Fitting an antibody to an archaeal PepSY domain

A surface that mixes valines and leucines with acids and bases poses a chemical problem: a binder has to cover the greasy side chains without leaving buried charges unpaired. The site here is such a surface, mostly strands with part of a helix, on a PepSY domain-containing protein from a Candidatus Bathyarchaeota archaeon.

The target sequence: MEECKAMSSISNNSAQKIAREYLKKRKNTEKIEVSIVEQKDGVWVIRGTCPIDLEGHPWAEKFEVVIDQKGRVVSSDFSLL

The starting antibody Fv: VH: QVQLVQSGAEVKKPGASVKVSCKASGYEFDVNNIHWVRQAPGQGLEWIGKIQPYLGRTHFNQKFEDRATLTVDRSTSTVYMELSSLRSEDTAVYYCAKDDDRPLDYWGQGTTVTVSS VL: DIQMTQSPSSLSASVGDRVTITCRTSGNLRTLVAWYQQKPGKAPKLLIYNTRNLEDAVPSRFSGSGSGTDYTLTISSLQPEDFATYYCQHYRRHSWTFGGGTKVEIK

In silico complex, binder last:
Amino acid sequence: MEECKAMSSISNNSAQKIAREYLKKRKNTEKIEVSIVEQKDGVWVIRGTCPIDLEGHPWAEKFEVVIDQKGRVVSSDFSLL
Amino acid sequence: QVQLVQSGAEVKKPGASVKVSCKASGYEFDVNNIHWVRQAPGQGLEWIGKIQPYLGRTHFNQKFEDRATLTVDRSTSTVYMELSSLRSEDTAVYYCAKDDDRPLDYWGQGTTVTVSS
Amino acid sequence: DIQMTQSPSSLSASVGDRVTITCRTSGNLRTLVAWYQQKPGKAPKLLIYNTRNLEDAVPSRFSGSGSGTDYTLTISSLQPEDFATYYCQHYRRHSWTFGGGTKVEIK
């Protein structure tokens, strides 16, 4: 079993900042609501919501962004609520 | 420069399984989802499911959930779709397609799977 | 599961005609919709995403819109290269269901 490498390279706050910058570019919004920041299996898993307009109706997407020990975004997924 | 290259045509008997590969290049493979879509002769597009390569997380069309398996080899940037217990109505072209900031913006060339006695 | 009901299943039109294709979601649900064009023997090509956004290099005669649970693709002035089959697709709650398709044929 390979050991999960510790998050010695980035902190919780750094991971969240990287995720927010990624989401701002990807979704063209400044309004990122982070609800969960979790360290799991050597990575940071960041979940929350960001806004989306459904034909004039304010709505939201759930996001999940995964960031590795070196601060690289290695996963993203989105789902309209 | 984005490419999705699929494995070659397959001929199978009813009850067998098929495993189709999709090798990706030219983009951030780990970050973006790969979808599988099929099209029976003369029919429309049918979504099978998707996989998130880094975590291996999958979601399926309910119709295929008990027969389809999606896996990934991140070292070769390759996704596999396996469909088991094949029937003649599974004869179709199977496509992989990627999803990132655009839904299904790049597609593989398609893999013909023929299920016949 | 959210289903997409696409209509019409086929239509005949002349070059220059305005063509409208409609998809409706089941369950009175709002969603995001993509539209694809497919020519025989080819993989589908993304035209419209997020209901009304035009994909790169797609001509401006193509447009998408949504109202309630109804979503439309419009071709303002049909061109010879537009004779193809068109599919809508919704994507909400990790479900990516296609409509049944609309074959656009030359009259």

Every structure and binding verdict here comes from computation, not experiment. Numbering runs sequentially along each chain, and antibody residues are marked heavy-chain or light-chain; the others are the target's. Each candidate is compared with the template, the best design so far.

What happens with glutamate in place of heavy-chain Asp101, which rests against Arg26, and alanine in place of light-chain Arg93, which hydrogen-bonds to Ser79 and Leu80 and touches Leu81? The pair is predicted to impair binding. The glutamate only grazes Arg26 and the alanine only grazes Ser79, suggesting a looser fit at both spots.

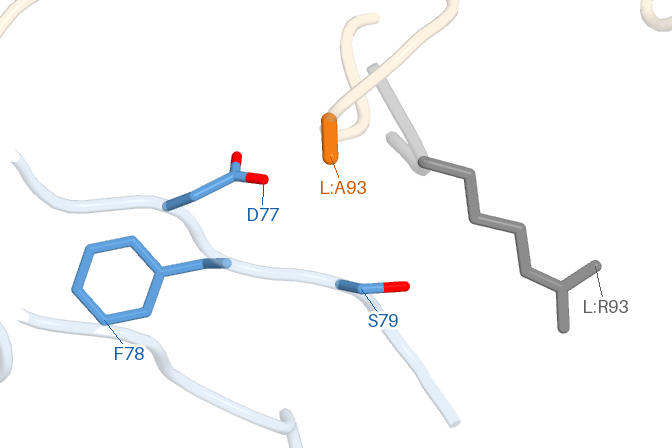
Alanine (orange) in place of light-chain Arg93 (gray, overlaid on the new pose), with target Asp77, Phe78 and Ser79 in blue. Here and below, any dashes link polar atoms that lie close in one sampled model; a bond that most other predictions lack is treated as absent in the text.

How about lysine in place of light-chain Arg93, asparagine in place of heavy-chain Asp30 and isoleucine in place of heavy-chain Arg57? The aspartate skims Val74 and Ser75, while the heavy-chain arginine pairs with Glu64 near the like-charged Arg47. This candidate comes out behind in the prediction. Lysine keeps the Leu80 and Leu81 contacts, but isoleucine cannot form the Glu64 salt bridge, a plausible cost.

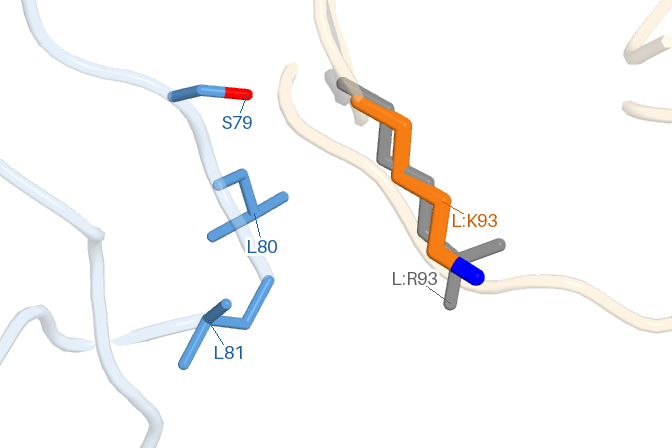
Lysine in place of light-chain Arg93, beside target Ser79, Leu80 and Leu81.

Can leucine serve in place of heavy-chain Arg57, with isoleucine in place of light-chain Leu32, which lies against Ile52 and Leu54? Predicted binding is greatly impaired. No reliable pose emerges, so contacts cannot explain why.

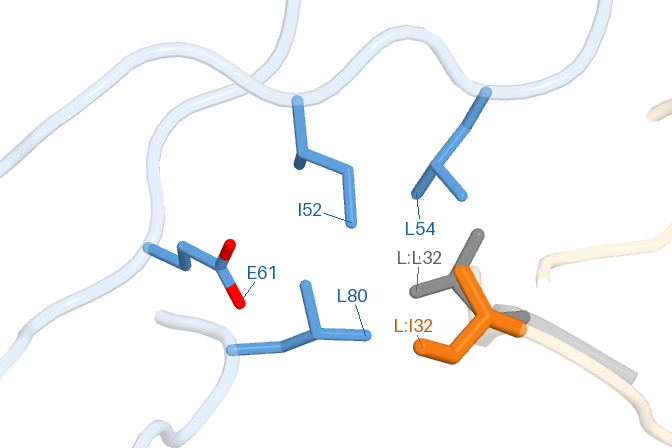
Isoleucine in place of light-chain Leu32, near target Ile52, Leu54 and Leu80.

What of glutamate in place of heavy-chain Asp100, serine in place of light-chain Arg30 and phenylalanine in place of light-chain Tyr91? The originals respectively hydrogen-bond to Arg26, lean on His57 and brush Leu80. The prediction puts this candidate far behind, with a placement too uncertain to blame any one change.

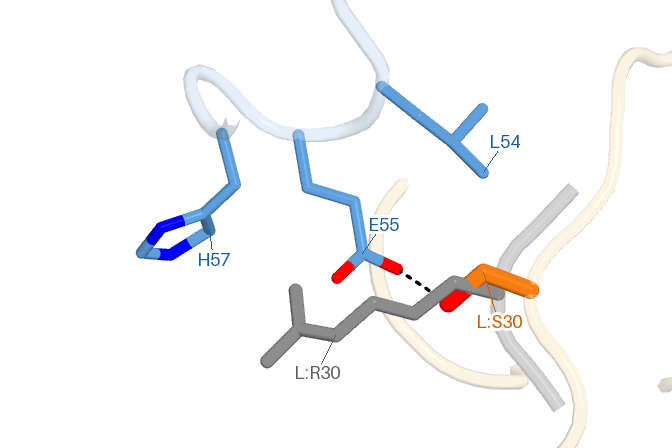
Serine in place of light-chain Arg30, near target Leu54, Glu55 and His57.

Does aspartate work in place of heavy-chain Arg57, Glu64's partner, alongside glutamine in place of heavy-chain Asp100, Arg26's partner? Together they are predicted to impair binding severely. The pose is unresolved, though an acid facing Glu64 could be repelled.

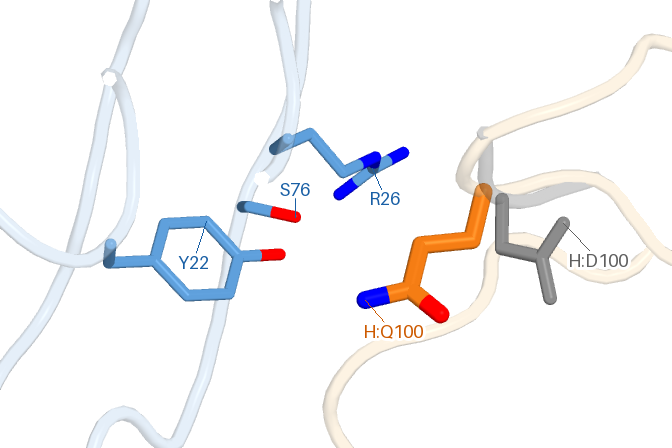
Glutamine in place of heavy-chain Asp100, overlaid on the template's pose near target Tyr22, Arg26 and Ser76.

What follows from isoleucine in place of light-chain Thr31 and arginine in place of light-chain Tyr91? Both originals lightly touch Leu80, and the threonine also Leu54. The candidate falls behind in the prediction, with no dependable structure to interpret.

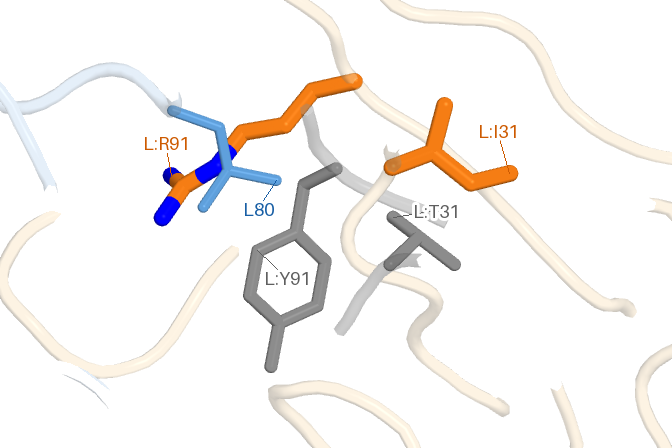
Isoleucine and arginine in place of light-chain Thr31 and Tyr91, near target Leu80.

Is there room for tryptophan in place of heavy-chain Tyr54, with leucine in place of light-chain Arg52? The tyrosine covers Val43, Val66 and Val74, and the arginine pairs with Glu55. Modelled binding is sharply impaired. Without a trustworthy pose, the effects of added bulk and lost charge remain guesses.

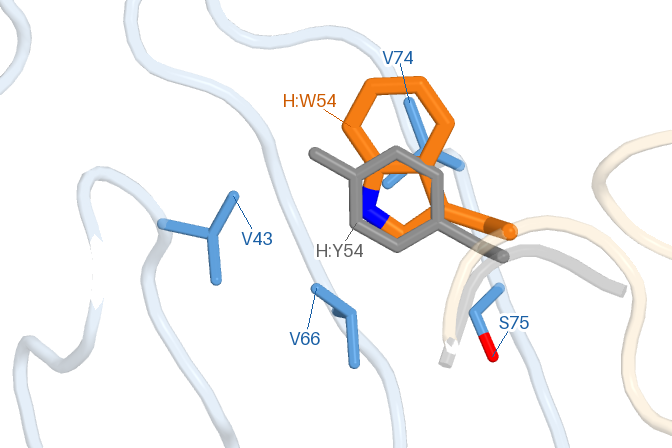
Tryptophan in place of heavy-chain Tyr54, near target Val43, Val66 and Val74.

How does isoleucine in place of light-chain Thr31 fare with valine in place of light-chain Arg92? That arginine lies along Leu80 and Leu81 and hydrogen-bonds to the latter's backbone. The pair comes out far behind in the prediction. No clear pose results, but valine's side chain cannot hydrogen-bond, which may contribute.

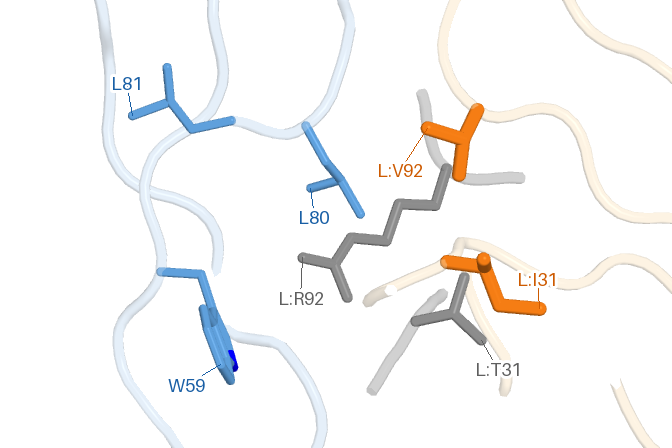
Valine and isoleucine in place of light-chain Arg92 and Thr31, near target Trp59, Leu80 and Leu81.

Do the target's valines suit isoleucine in place of heavy-chain Val31 and phenylalanine in place of heavy-chain Leu55? The former position touches Val74 and Ser75 and bonds backbone to backbone with Ser76; the latter meets Val66. The changes are predicted to impair binding. Phenylalanine adds Val43 and Val45, but isoleucine retains only Val74, so the lost backbone bond may outweigh the extra packing.

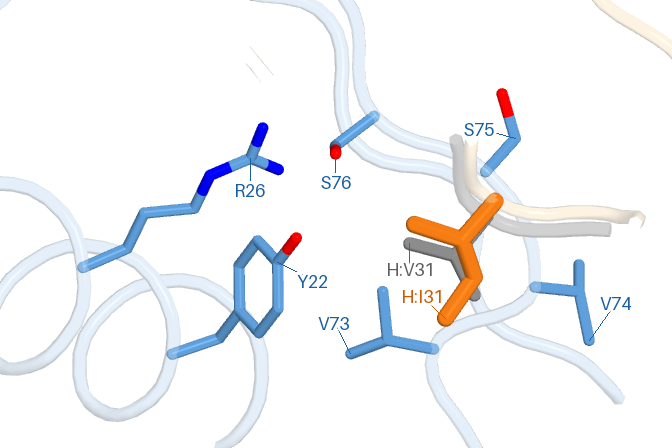
Isoleucine in place of heavy-chain Val31, beside target Val74, Ser75 and Ser76.

What about threonine in place of heavy-chain Asp30, and lysine in place of both light-chain Asn53 and Arg93? The aspartate skims Val74 and Ser75, the asparagine has no steady partner, and the arginine holds Ser79 through Leu81. This candidate comes out ahead in the prediction and becomes the template. Threonine hydrogen-bonds to Val74's backbone, while neither lysine engages much. Salt bridges form from heavy-chain Asp100 to Arg26 and light-chain Arg30 to Glu55, though heavy-chain Lys50 loses Asp77. The new polar links probably help, but no change is isolated.

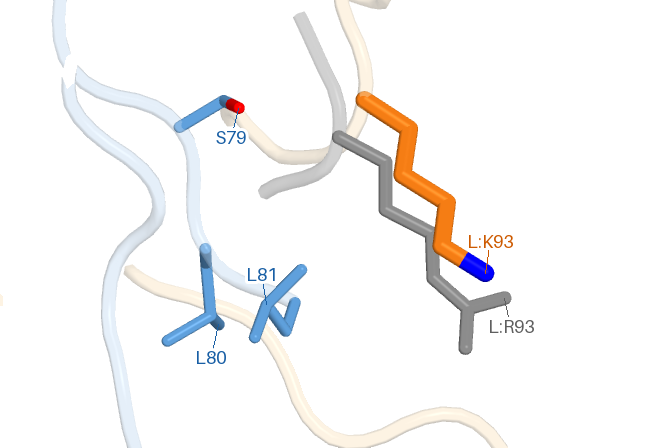
Lysine in place of light-chain Arg93, near target Ser79, Leu80 and Leu81.

Can tyrosine stand in place of both heavy-chain Asn32, which grazes Arg26, and light-chain Arg52, now paired with Asp53? The pair is predicted to improve binding, and both carry forward. The heavy-chain tyrosine rests against Arg26, the light-chain one only brushes Asp53, and heavy-chain Lys50 regains Asp77. Aromatic rings associate well with arginine's flat, charged tip, which may explain part of the gain.

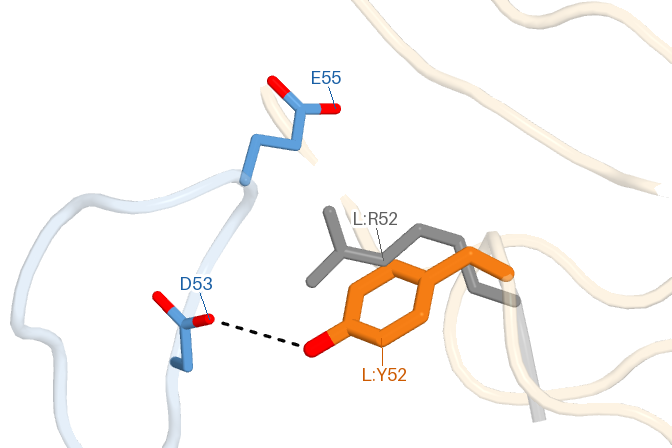
Tyrosine in place of light-chain Arg52, near target Asp53 and Glu55.

What does phenylalanine do in place of both heavy-chain Leu55, on Val66, and light-chain Leu32, on Ile52, Leu54 and Leu80? In the prediction, this candidate comes out behind. The rings reach no new partners and heavy-chain Lys50 loses Asp77, so their bulk may displace neighbors.

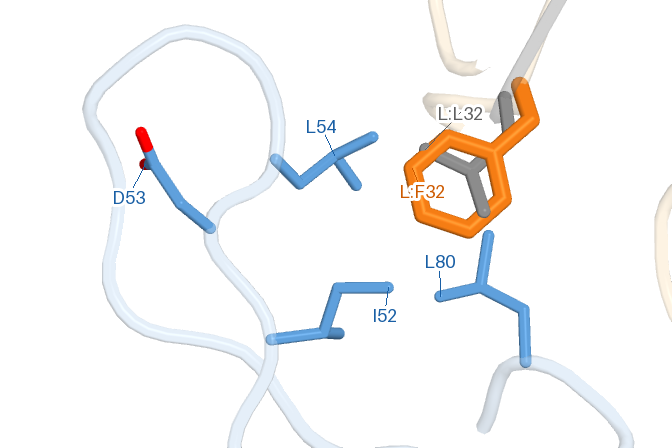
Phenylalanine in place of light-chain Leu32, near target Ile52, Leu54 and Leu80.

How about asparagine in place of heavy-chain Arg102, which has no steady contact, and isoleucine in place of light-chain Arg30, which engages Leu54, Glu55 and His57? Predicted binding improves, and both join the template. Asparagine hydrogen-bonds to Phe78's backbone, isoleucine lies against Leu54 and Glu55, and heavy-chain Arg57 gains a salt bridge to Asp77. These additions plausibly repay the lost charge pair with Glu55.

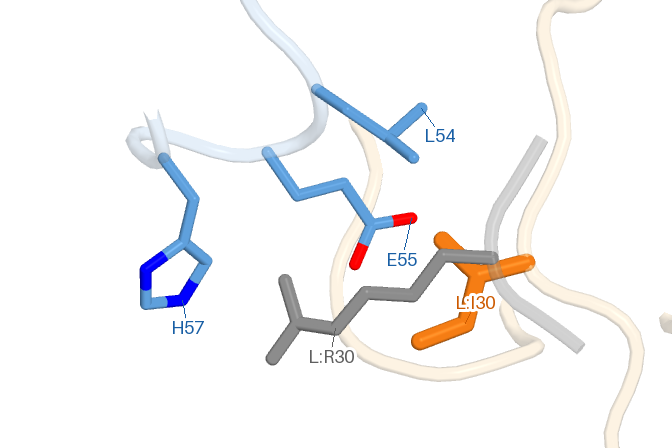
Isoleucine in place of light-chain Arg30, near target Leu54, Glu55 and His57.

What comes of phenylalanine in place of heavy-chain Tyr54, proline in place of heavy-chain Asp101 and threonine in place of heavy-chain Asn102? The tyrosine covers Val43 and Val74, the aspartate now pairs with Arg26 and Lys27, and the asparagine bonds to Phe78. The trio is predicted to impair binding greatly. Phenylalanine touches more of the target, but proline cannot form salt bridges and threonine lets go of Phe78, so polar losses likely dominate.

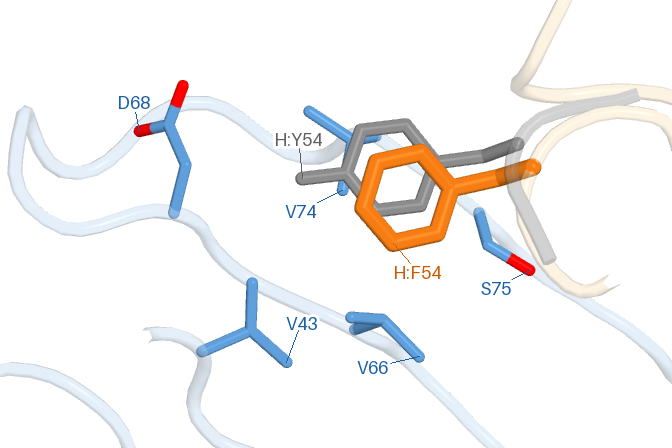
Phenylalanine in place of heavy-chain Tyr54, near target Val43, Val66, Val74 and Ser75.

Does proline fit in place of light-chain Leu32, now on Ile52 and Leu80, with isoleucine in place of the unengaged light-chain Thr51? The prediction is about level, and the template stays. Both newcomers reach Leu54, but contacts with Ile52 and Glu55 disappear, apparently an even trade.

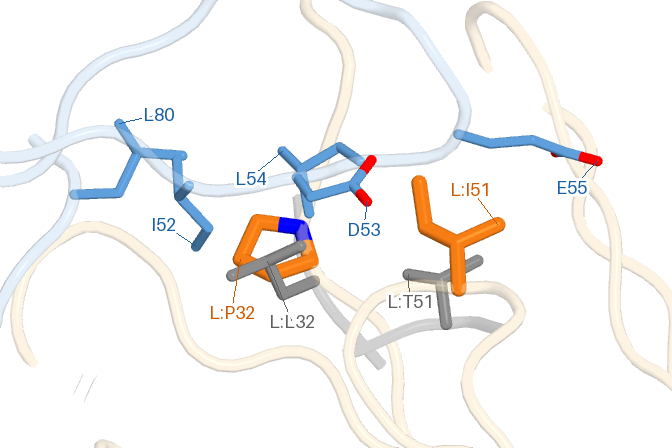
Proline and isoleucine in place of light-chain Leu32 and Thr51, near target Ile52, Leu54 and Leu80.

What of phenylalanine in place of heavy-chain Gln52, proline in place of heavy-chain Leu55 and glutamine in place of heavy-chain Asp100? The originals respectively hydrogen-bond to Ser75, touch Val66 and pair with Arg26. This candidate lands far behind in the prediction. No convincing pose remains to show which change matters.

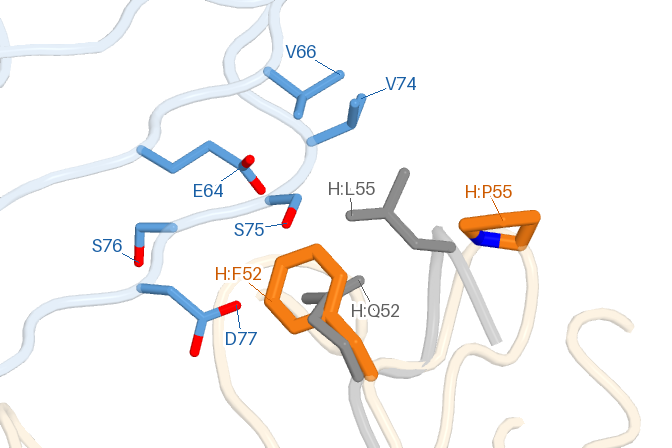
Phenylalanine and proline in place of heavy-chain Gln52 and Leu55, overlaid on the template's pose near target Val66 and Ser75.

How do threonine in place of heavy-chain Tyr54 and serine in place of heavy-chain Leu55 fare, where the originals together cover Val43, Val66 and Val74? They are predicted to impair binding heavily. Threonine bonds to Val74's backbone and touches Ser75, while serine finds no steady partner. Such small, polar side chains probably leave the valines uncovered.

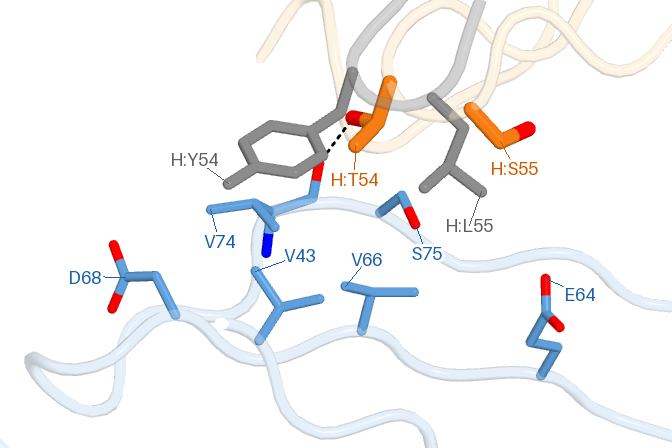
Threonine and serine in place of heavy-chain Tyr54 and Leu55, near target Val43, Val66 and Val74.

Can arginine serve in place of heavy-chain Tyr54, on Val43 and Val74, with proline in place of light-chain Leu32, on Ile52 and Leu80? The pair comes out far behind in the prediction. Arginine reaches Val74 and Ser75 but misses Val43, and heavy-chain Leu55 loses Val66. Proline trades Ile52 for Leu54, as it does in the level candidate, so suspicion falls on the charge beside the valines.

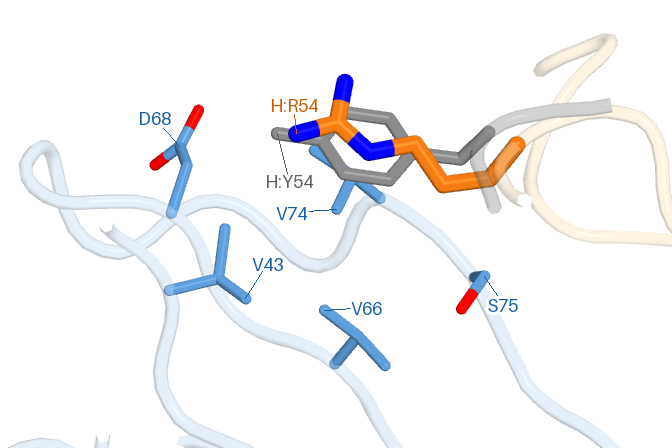
Arginine in place of heavy-chain Tyr54, near target Val43, Val66, Val74 and Ser75.

The best design carries heavy-chain Thr30, Tyr32 and Asn102 with light-chain Ile30, Tyr52, Lys53 and Lys93. It comes out far ahead of the start in the prediction, with a confidently modelled interface.

Its sequence: VH: QVQLVQSGAEVKKPGASVKVSCKASGYEFTVYNIHWVRQAPGQGLEWIGKIQPYLGRTHFNQKFEDRATLTVDRSTSTVYMELSSLRSEDTAVYYCAKDDDNPLDYWGQGTTVTVSS VL: DIQMTQSPSSLSASVGDRVTITCRTSGNLITLVAWYQQKPGKAPKLLIYNTYKLEDAVPSRFSGSGSGTDYTLTISSLQPEDFATYYCQHYRKHSWTFGGGTKVEIK

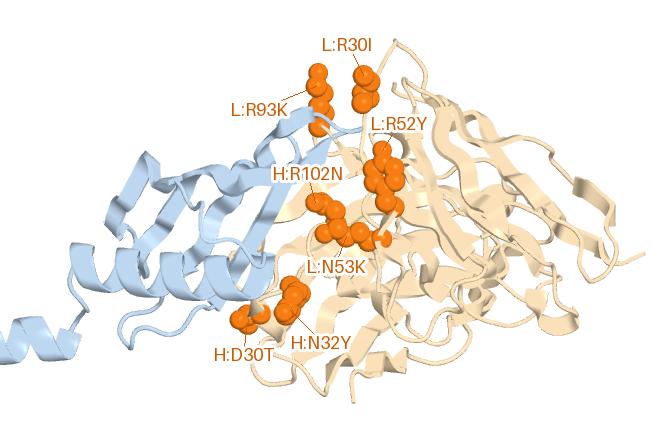
The final complex, with the target pale blue, the antibody pale orange and changed side chains as orange spheres.

The predictions favor a binder that hydrogen-bonds along the target's backbone, from heavy-chain Thr30, Val31 and Asn102 to Val74, Ser76 and Phe78, and from light-chain Arg92 to Leu81. They also favor matched charges: acids at heavy-chain 100 and 101 facing Arg26 and Lys27, with heavy-chain Tyr32 alongside, and bases at heavy-chain 50 and 57 facing Asp77 and Glu64. The amides of heavy-chain Asn33 and Gln52 add hydrogen bonds to Asp77 and Ser75.

For the greasy patches, the preferred cover is heavy-chain Tyr54 and Leu55 over the valines, and aliphatic side chains at light-chain 30 and 32 over Leu54, Ile52 and Leu80. Because changes come in groups, single-position lessons remain inferences. Still, the predictions argue against extra bulk at these patches, charged or small polar residues over the valines, and packing gained at the expense of the heavy-chain salt bridges and backbone bonds.